# Fitting a minibinder to a helical face of YlqD

The site on YlqD, a protein from Bacillales, posed a problem of mixed chemistry. Leucines and aromatic rings lay among glutamines and charged side chains, across a helical surface and its neighboring strands. A binder had to cover the nonpolar groups while leaving the polar ones either a partner or access to water.

Target sequence: MKILQKVTVKQILTEKSKGMLLDTYRQKKQQLQKECEQLRFETKKLEKQKKFSGTNLKMHFEKEIESRQEKIKLVEFQIEQLLLLPIGTELKEKEIHAIVDVREGDDWNAVTKEKSIIIKDGIIHEIRER

Starting minibinder, 72 residues: GELTPRQRRFLELAPRYMRKYRVSPVAAARRLEAYMRGDPPEDFRETELGRAFGALSDDEAREGFAHLALSL

A model of the two together, with the target as the first chain:
Amino acid sequence: MKILQKVTVKQILTEKSKGMLLDTYRQKKQQLQKECEQLRFETKKLEKQKKFSGTNLKMHFEKEIESRQEKIKLVEFQIEQLLLLPIGTELKEKEIHAIVDVREGDDWNAVTKEKSIIIKDGIIHEIRER
Amino acid sequence: GELTPRQRRFLELAPRYMRKYRVSPVAAARRLEAYMRGDPPEDFRETELGRAFGALSDDEAREGFAHLALSL
Repeated sequence: MKILQKVTVKQILTEKSKGMLLDTYRQKKQQLQKECEQLRFETKKLEKQKKFSGTNLKMHFEKEIESRQEKIKLVEFQIEQLLLLPIGTELKEKEIHAIVDVREGDDWNAVTKEKSIIIKDGIIHEIRER
Repeated sequence: GELTPRQRRFLELAPRYMRKYRVSPVAAARRLEAYMRGDPPEDFRETELGRAFGALSDDEAREGFAHLALSL
């Protein structure tokens, strides 16, 4: 009988992957900043055209800007934390599933052991069981 | 590099804490940051998350906190 078993994929933080991840966070921050500026521009445009149907529309734009500002604070925080992590740190990336054969007589604990795949710069560095 | 069992437990408890107390990810991170400064919000030390974090060594706590922040 075949069953699915969860496998955790972890990335080893190297000089290369740390730099790539920092760039990803910085690009996310820049994109959020651009979205805030676009929303501010659109709000001013609608005010000049007097197309606000009351305070609800203005509050909607203000909430959208505030939401993005909070996301920027989170990304800035994530950049700070990433800079502090030592090389060699294992970061959880995602979960995938393996197909495993199970039979009568198999040891249930052995079958259900947690499995991890450790990636280093795109290469499977280790396959780990606990 | 490998996370310790205590760090793994801490990371597993963080999303439960956020759901139970209806706390945003940033707010949860701020409470843990305050814990590391020795000034956590009232009763935070008594929560499952606070207890799990308090069981970590200083190095484990800094690393676990960074892992949490990056997962938010």

Binder helix 4 supplied most of the starting interface, laying F65, A66, H67, A69 and L70 across target Y25, F77, Q78, Q81, L82, L85 and L91. From binder helix 2, V26 met target L74 and A29 met target F77.

All structures and outcomes were computed rather than measured, with each effect judged by comparing the scores of predicted interfaces. Every mutant carried one or more swaps in the template, the best binder up to that point, and was compared with it.

## 1. L70->I

The swap L70->I, in binder helix 4, was predicted to be harmless. Leucine had nestled among target Y25, Q78, L82 and L91. Isoleucine kept only Y25 and L82, but its backbone formed a hydrogen bond to Y25. A nonpolar side chain of equal size apparently served about as well despite its different branching. The template kept leucine.

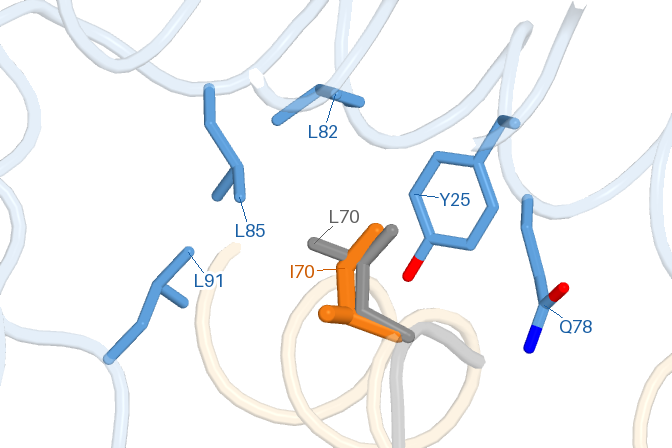
L70->I beside target Y25, Q78, L82, L85 and L91, with the old side chain gray, the new one orange and target residues blue. Throughout, dashed lines are the polar contacts of just the one model drawn; the description keeps to bonds found in a majority of the models.

## 2. H67->R

Predicted binding was about the same after H67->R in helix 4. Histidine had rested against target L91, whereas arginine hydrogen-bonded to the backbone of target E90. Elsewhere, binder L72 lost its backbone hydrogen bond to target Q78. The gain and the losses may have cancelled, and the swap was not carried forward.

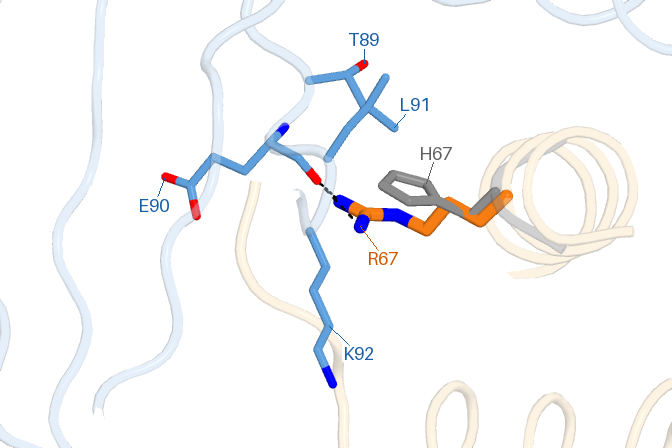
H67->R near target T89, E90, L91 and K92.

## 3. L70->W

The mutant carrying L70->W was inferior by the score. Leucine had fitted between target Y25, Q78, L82 and L91, but with tryptophan the binder could not be placed reliably. Since isoleucine had been tolerated, the large, rigid indole ring was probably too bulky for this space.

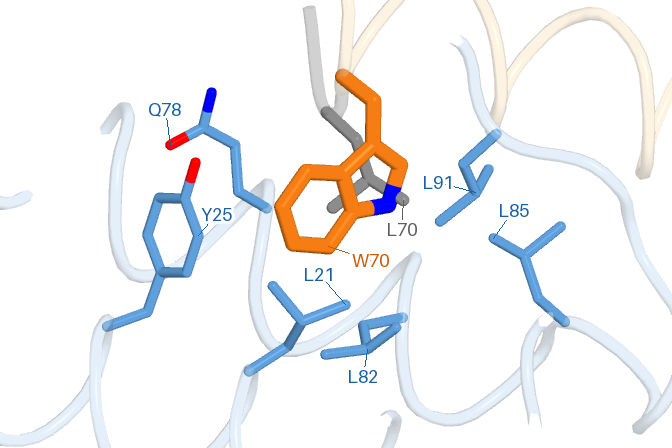
L70->W among target L21, Y25, Q78, L82, L85 and L91.

## 4. F65->D

F65->D, in helix 4, was expected to reduce affinity greatly. The phenyl ring had covered target F77 and Q81, and the mutant gave no trustworthy binding arrangement. Aspartate is short and costly to strip of water, so it likely made a poor replacement against the aromatic face of target F77.

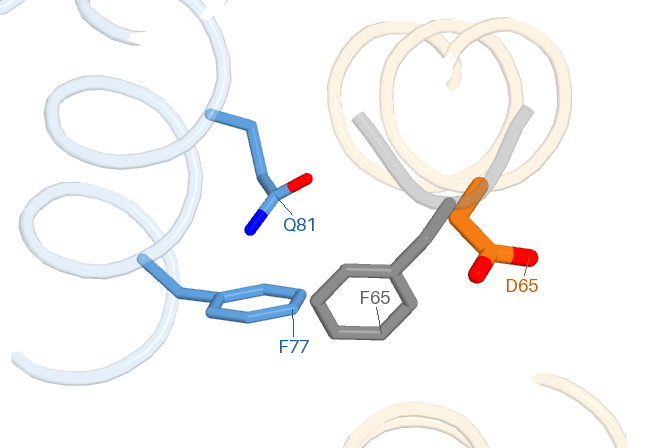
F65->D next to target F77 and Q81.

## 5. E63->D

The modelled interface deteriorated with E63->D in helix 4. Glutamate had made no persistent contact with the target, yet the mutant's position became uncertain. The contacts did not explain this. Aspartate keeps the charge but favors helices less, so it may have unsettled the helix bearing most of the interface.

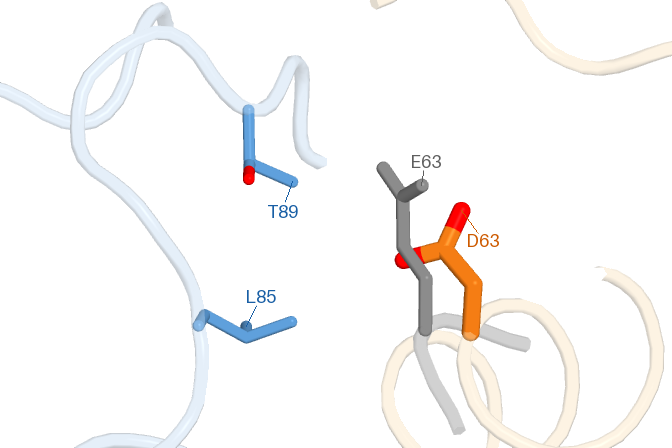
E63->D with target L85 and T89.

## 6. A69->G

A69->G, in helix 4, was predicted to be very harmful. Alanine had sat against target F77 and Q81, with its backbone hydrogen-bonded to target Q78. No dependable complex emerged with glycine. Losing the methyl group plausibly removed a close nonpolar fit and also made the helix more flexible.

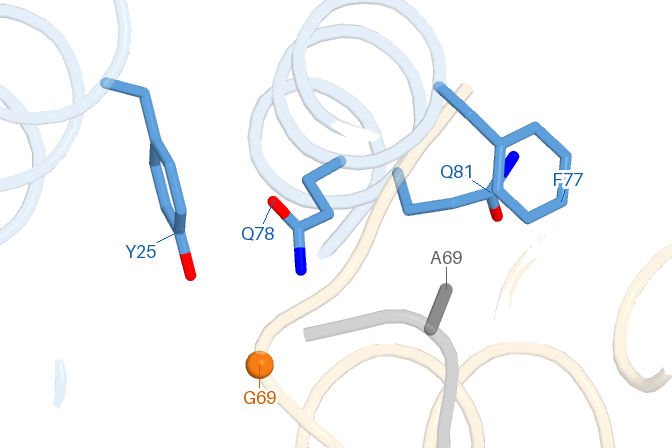
A69->G, laid onto the template's pose, with target Y25, F77, Q78 and Q81.

## 7. L70->T

Predicted binding was far weaker with L70->T. The binder's placement was too doubtful to show what became of leucine's contacts with target Y25, Q78, L82 and L91. Threonine branches at the same carbon as the tolerated isoleucine, so its smaller size and polar hydroxyl were the likelier faults. Together, the swaps at this position suggested a preference for a medium-sized aliphatic side chain.

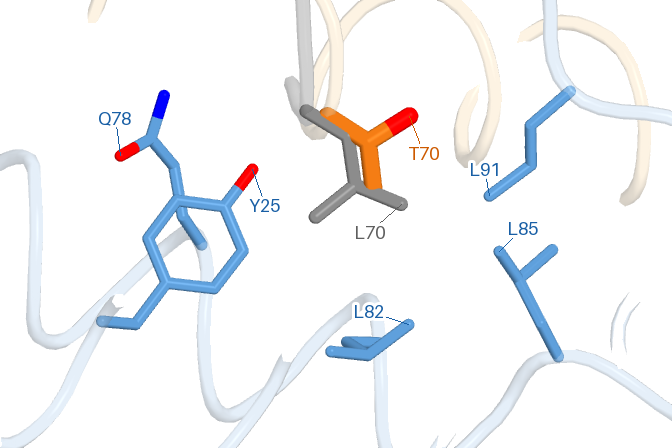
L70->T among target Y25, Q78, L82, L85 and L91.

## 8. A66->K

A66->K, in helix 4, left the score essentially level. Alanine had touched target L85. Lysine kept that contact, reached target T89 and L91, and hydrogen-bonded to the backbone of target E90.

The binder also shifted. Its V26 gained target F77 and its E33 hydrogen-bonded to target Q81, while its F65, H67 and A69 lost contact with target F77, L91 and Q81, respectively. New contacts seemed merely to replace old ones, and the template stayed as it was.

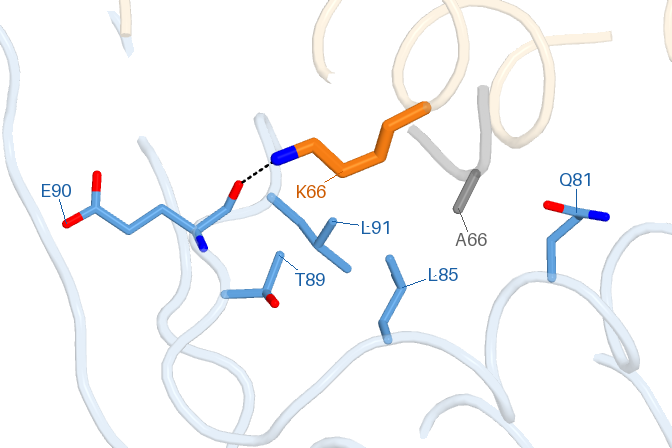
A66->K beside target Q81, L85, T89, E90 and L91.

## 9. H67->Q and L68->G

Together, H67->Q and L68->G in helix 4 were expected to reduce affinity. Binder H67 had leaned on target L91, while binder L68 had no lasting target partner. The mutant could not be positioned with confidence. Glutamine may have fitted the target strand less well, or glycine may have loosened the helix, but the two effects could not be separated.

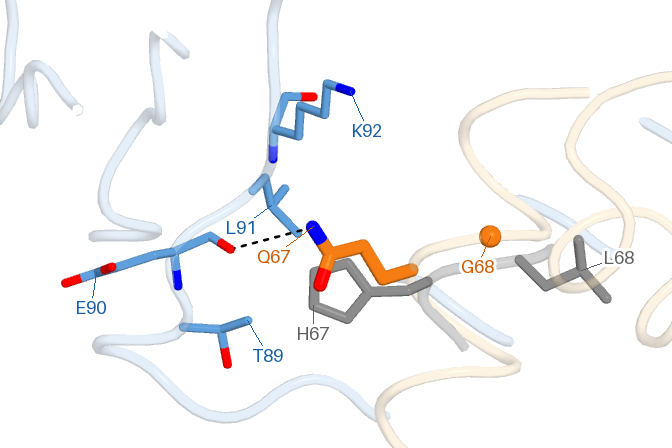
H67->Q and L68->G with target T89, E90, L91 and K92.

## 10. E33->R

The modelled interface improved with E33->R in helix 2. Glutamate had only grazed target F77. Arginine lay against that ring and formed a salt bridge with target E80. Its long side chain and positive tip appeared to suit an aromatic residue flanked by an acid, at least in this version of the helix. This mutant became the template.

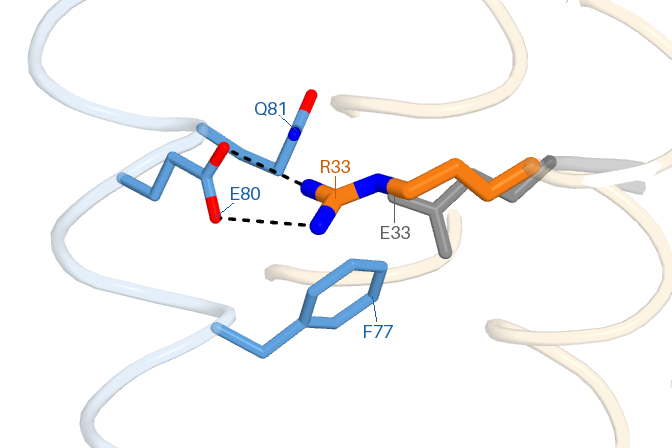
E33->R near target F77, E80 and Q81.

## 11. R8->D and R30->E

The pair R8->D, in helix 1, and R30->E, in helix 2, was expected to enhance affinity. Each binder arginine had been close to another positive charge, R8 to target R130 and R30 to target K73. Afterwards, D8 made no regular target contact and E30 rested on target F77. Binder G1 also gained a hydrogen bond with target G88, backbone to backbone.

Relief of charge repulsion was a reasonable explanation, although neither swap could be credited alone. Both entered the template.

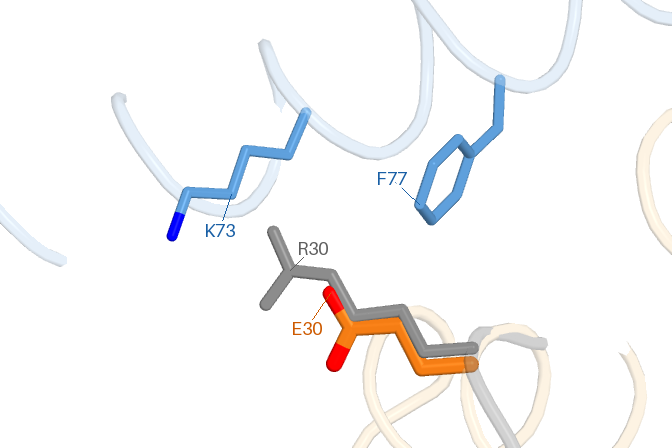
R30->E beside target K73 and F77.

## 12. L72->E

L72->E, at the binder's C terminus, was predicted to be harmless. Leucine had lain against target L74, whereas glutamate only brushed target L74 and Q78. The bond between binder G1 and target G88 also disappeared. Neither interaction seemed essential, perhaps because chain ends tend to be mobile and exposed. The template retained L72.

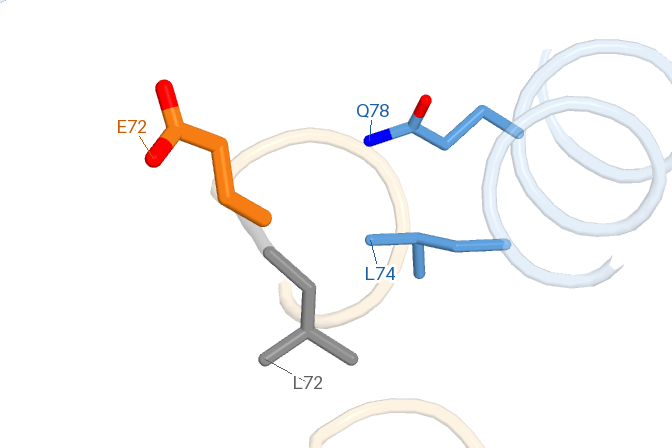
L72->E with target L74 and Q78.

## 13. A69->G

Repeated in the updated template, A69->G was far inferior by the score. Alanine had still touched target Q81 and held its backbone hydrogen bond to target Q78, and glycine again left the binding geometry unresolved. The charge swaps elsewhere had evidently not lessened the need for alanine's close fit or its support of the helix.

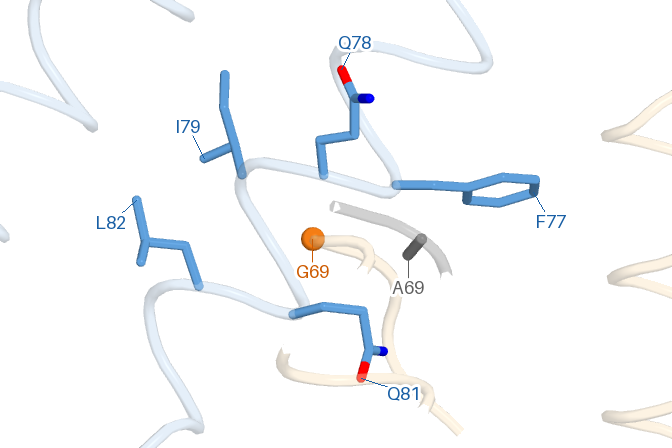
A69->G, laid onto the template's pose, with target F77, Q78, I79, Q81 and L82.

## 14. R33->E

Predicted binding hardly changed with the reversal R33->E. Arginine's contact with target F77 and salt bridge with target E80 gave way to a glutamate near that same acid. The contacts did not explain why this was tolerated. Arginine's earlier advantage may have depended on its surroundings, which now included binder D8 and E30, the latter also touching target F77. R33 remained in the template.

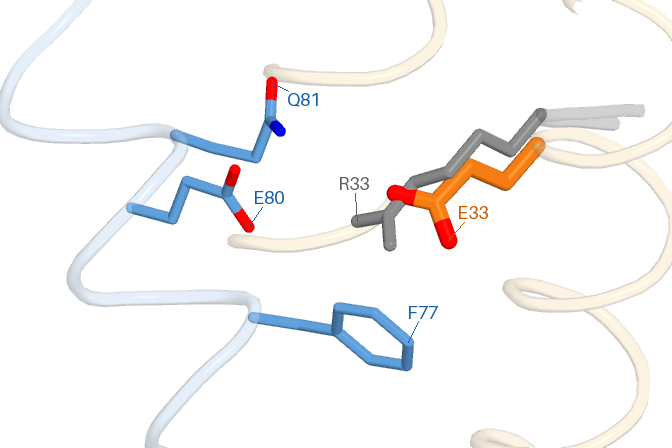
R33->E near target F77, E80 and Q81.

## 15. G1->A and H67->D

The modelled interface deteriorated sharply with G1->A at the N terminus and H67->D in helix 4. Binder G1 had shared a backbone hydrogen bond with target G88, and binder H67 had contacted target T89 and L91. The mutant had no reliable placement.

The G1 bond had been lost harmlessly in mutant 12, which cast suspicion on aspartate, a poor helix former that would bring a charge near nonpolar target L91. Neither swap was tested alone, however.

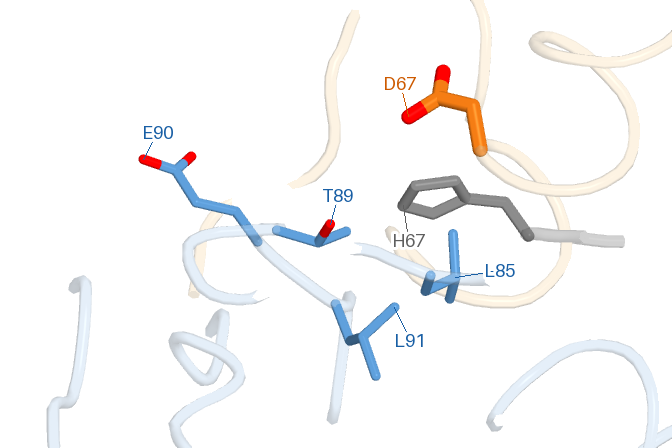
H67->D, laid onto the template's pose, with target L85, T89, E90 and L91.

## 16. R31->A

R31->A, in helix 2, was expected to leave affinity about unchanged. Neither side chain engaged the target consistently, so the arginine probably contributed little to the interface. Binder G1 again lost its bond to target G88 without evident cost. The swap was not kept.

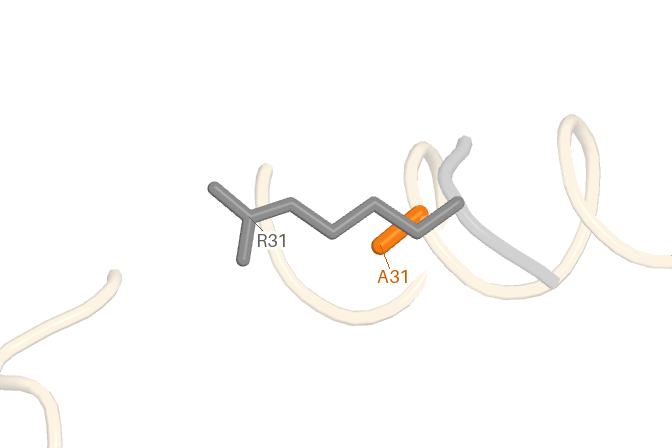
R31->A, with no target residue close enough to be drawn.

## 17. L32->A

L32->A, in helix 2, was predicted to be harmful. Neither leucine nor alanine made sustained contact with the target, so the interface offered no direct explanation. Leucine may have supported the binder's own fold, helping to hold its helices in position. It stayed in the template.

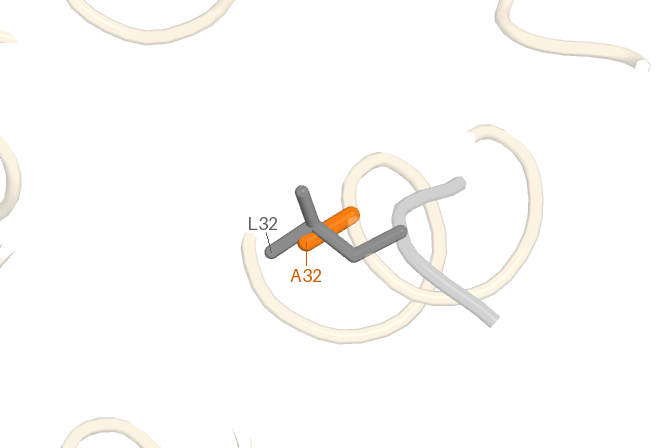
L32->A, with no target residue near enough to appear.

## 18. A29->L

Predicted binding was much stronger with A29->L in helix 2. Both alanine and leucine met target F77, but the larger side chain probably covered the ring more fully and shielded more nonpolar surface from water. The gain came despite the loss of the bond between binder G1 and target G88. This mutant became the template.

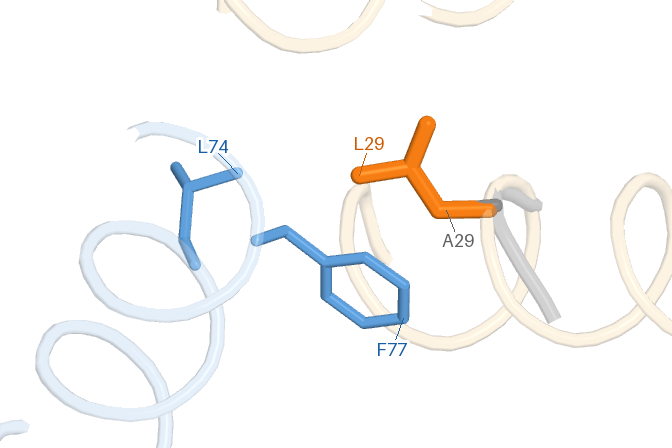
A29->L beside target L74 and F77.

## What the target wants from a binder

The best design overall was mutant 18, which carried R8->D, A29->L, R30->E and E33->R. It was far superior to the starting binder by the score, and its interface was predicted with confidence.

Final sequence: GELTPRQDRFLELAPRYMRKYRVSPVAALERLRAYMRGDPPEDFRETELGRAFGALSDDEAREGFAHLALSL

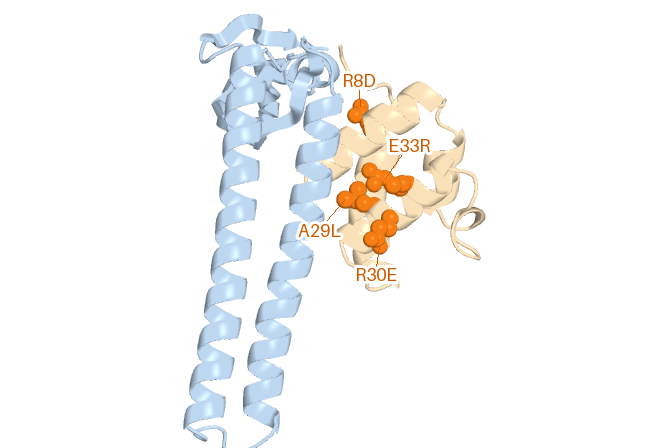
The whole final complex, with the target pale blue, the binder pale orange and the side chains that differ from the start as orange spheres.

The predictions favored a largely nonpolar interface built on two binder helices. On helix 4, they favored aromatic F65 against target F77 and Q81, alanine at 69 beside target Q78 and Q81, and leucine or isoleucine at 70 against target Y25 and L82. Position 66 accepted alanine or lysine, and position 67 histidine or arginine. On helix 2, leucine at 29 against target F77 gave the largest predicted gain, while binder P25 and V26 covered target L74.

Around this center, the predictions favored acidic residues at binder positions 8 and 30, tested only as a pair, over arginines near target R130 and K73. Arginine at 33 paired with target E80, although its advantage was no longer apparent once those acids were present.

The predictions disfavored aspartate at binder position 65, glycine at 69, and tryptophan or threonine at 70, along with both double swaps involving H67. They also favored keeping binder L32 and E63, although neither held a steady contact with the target.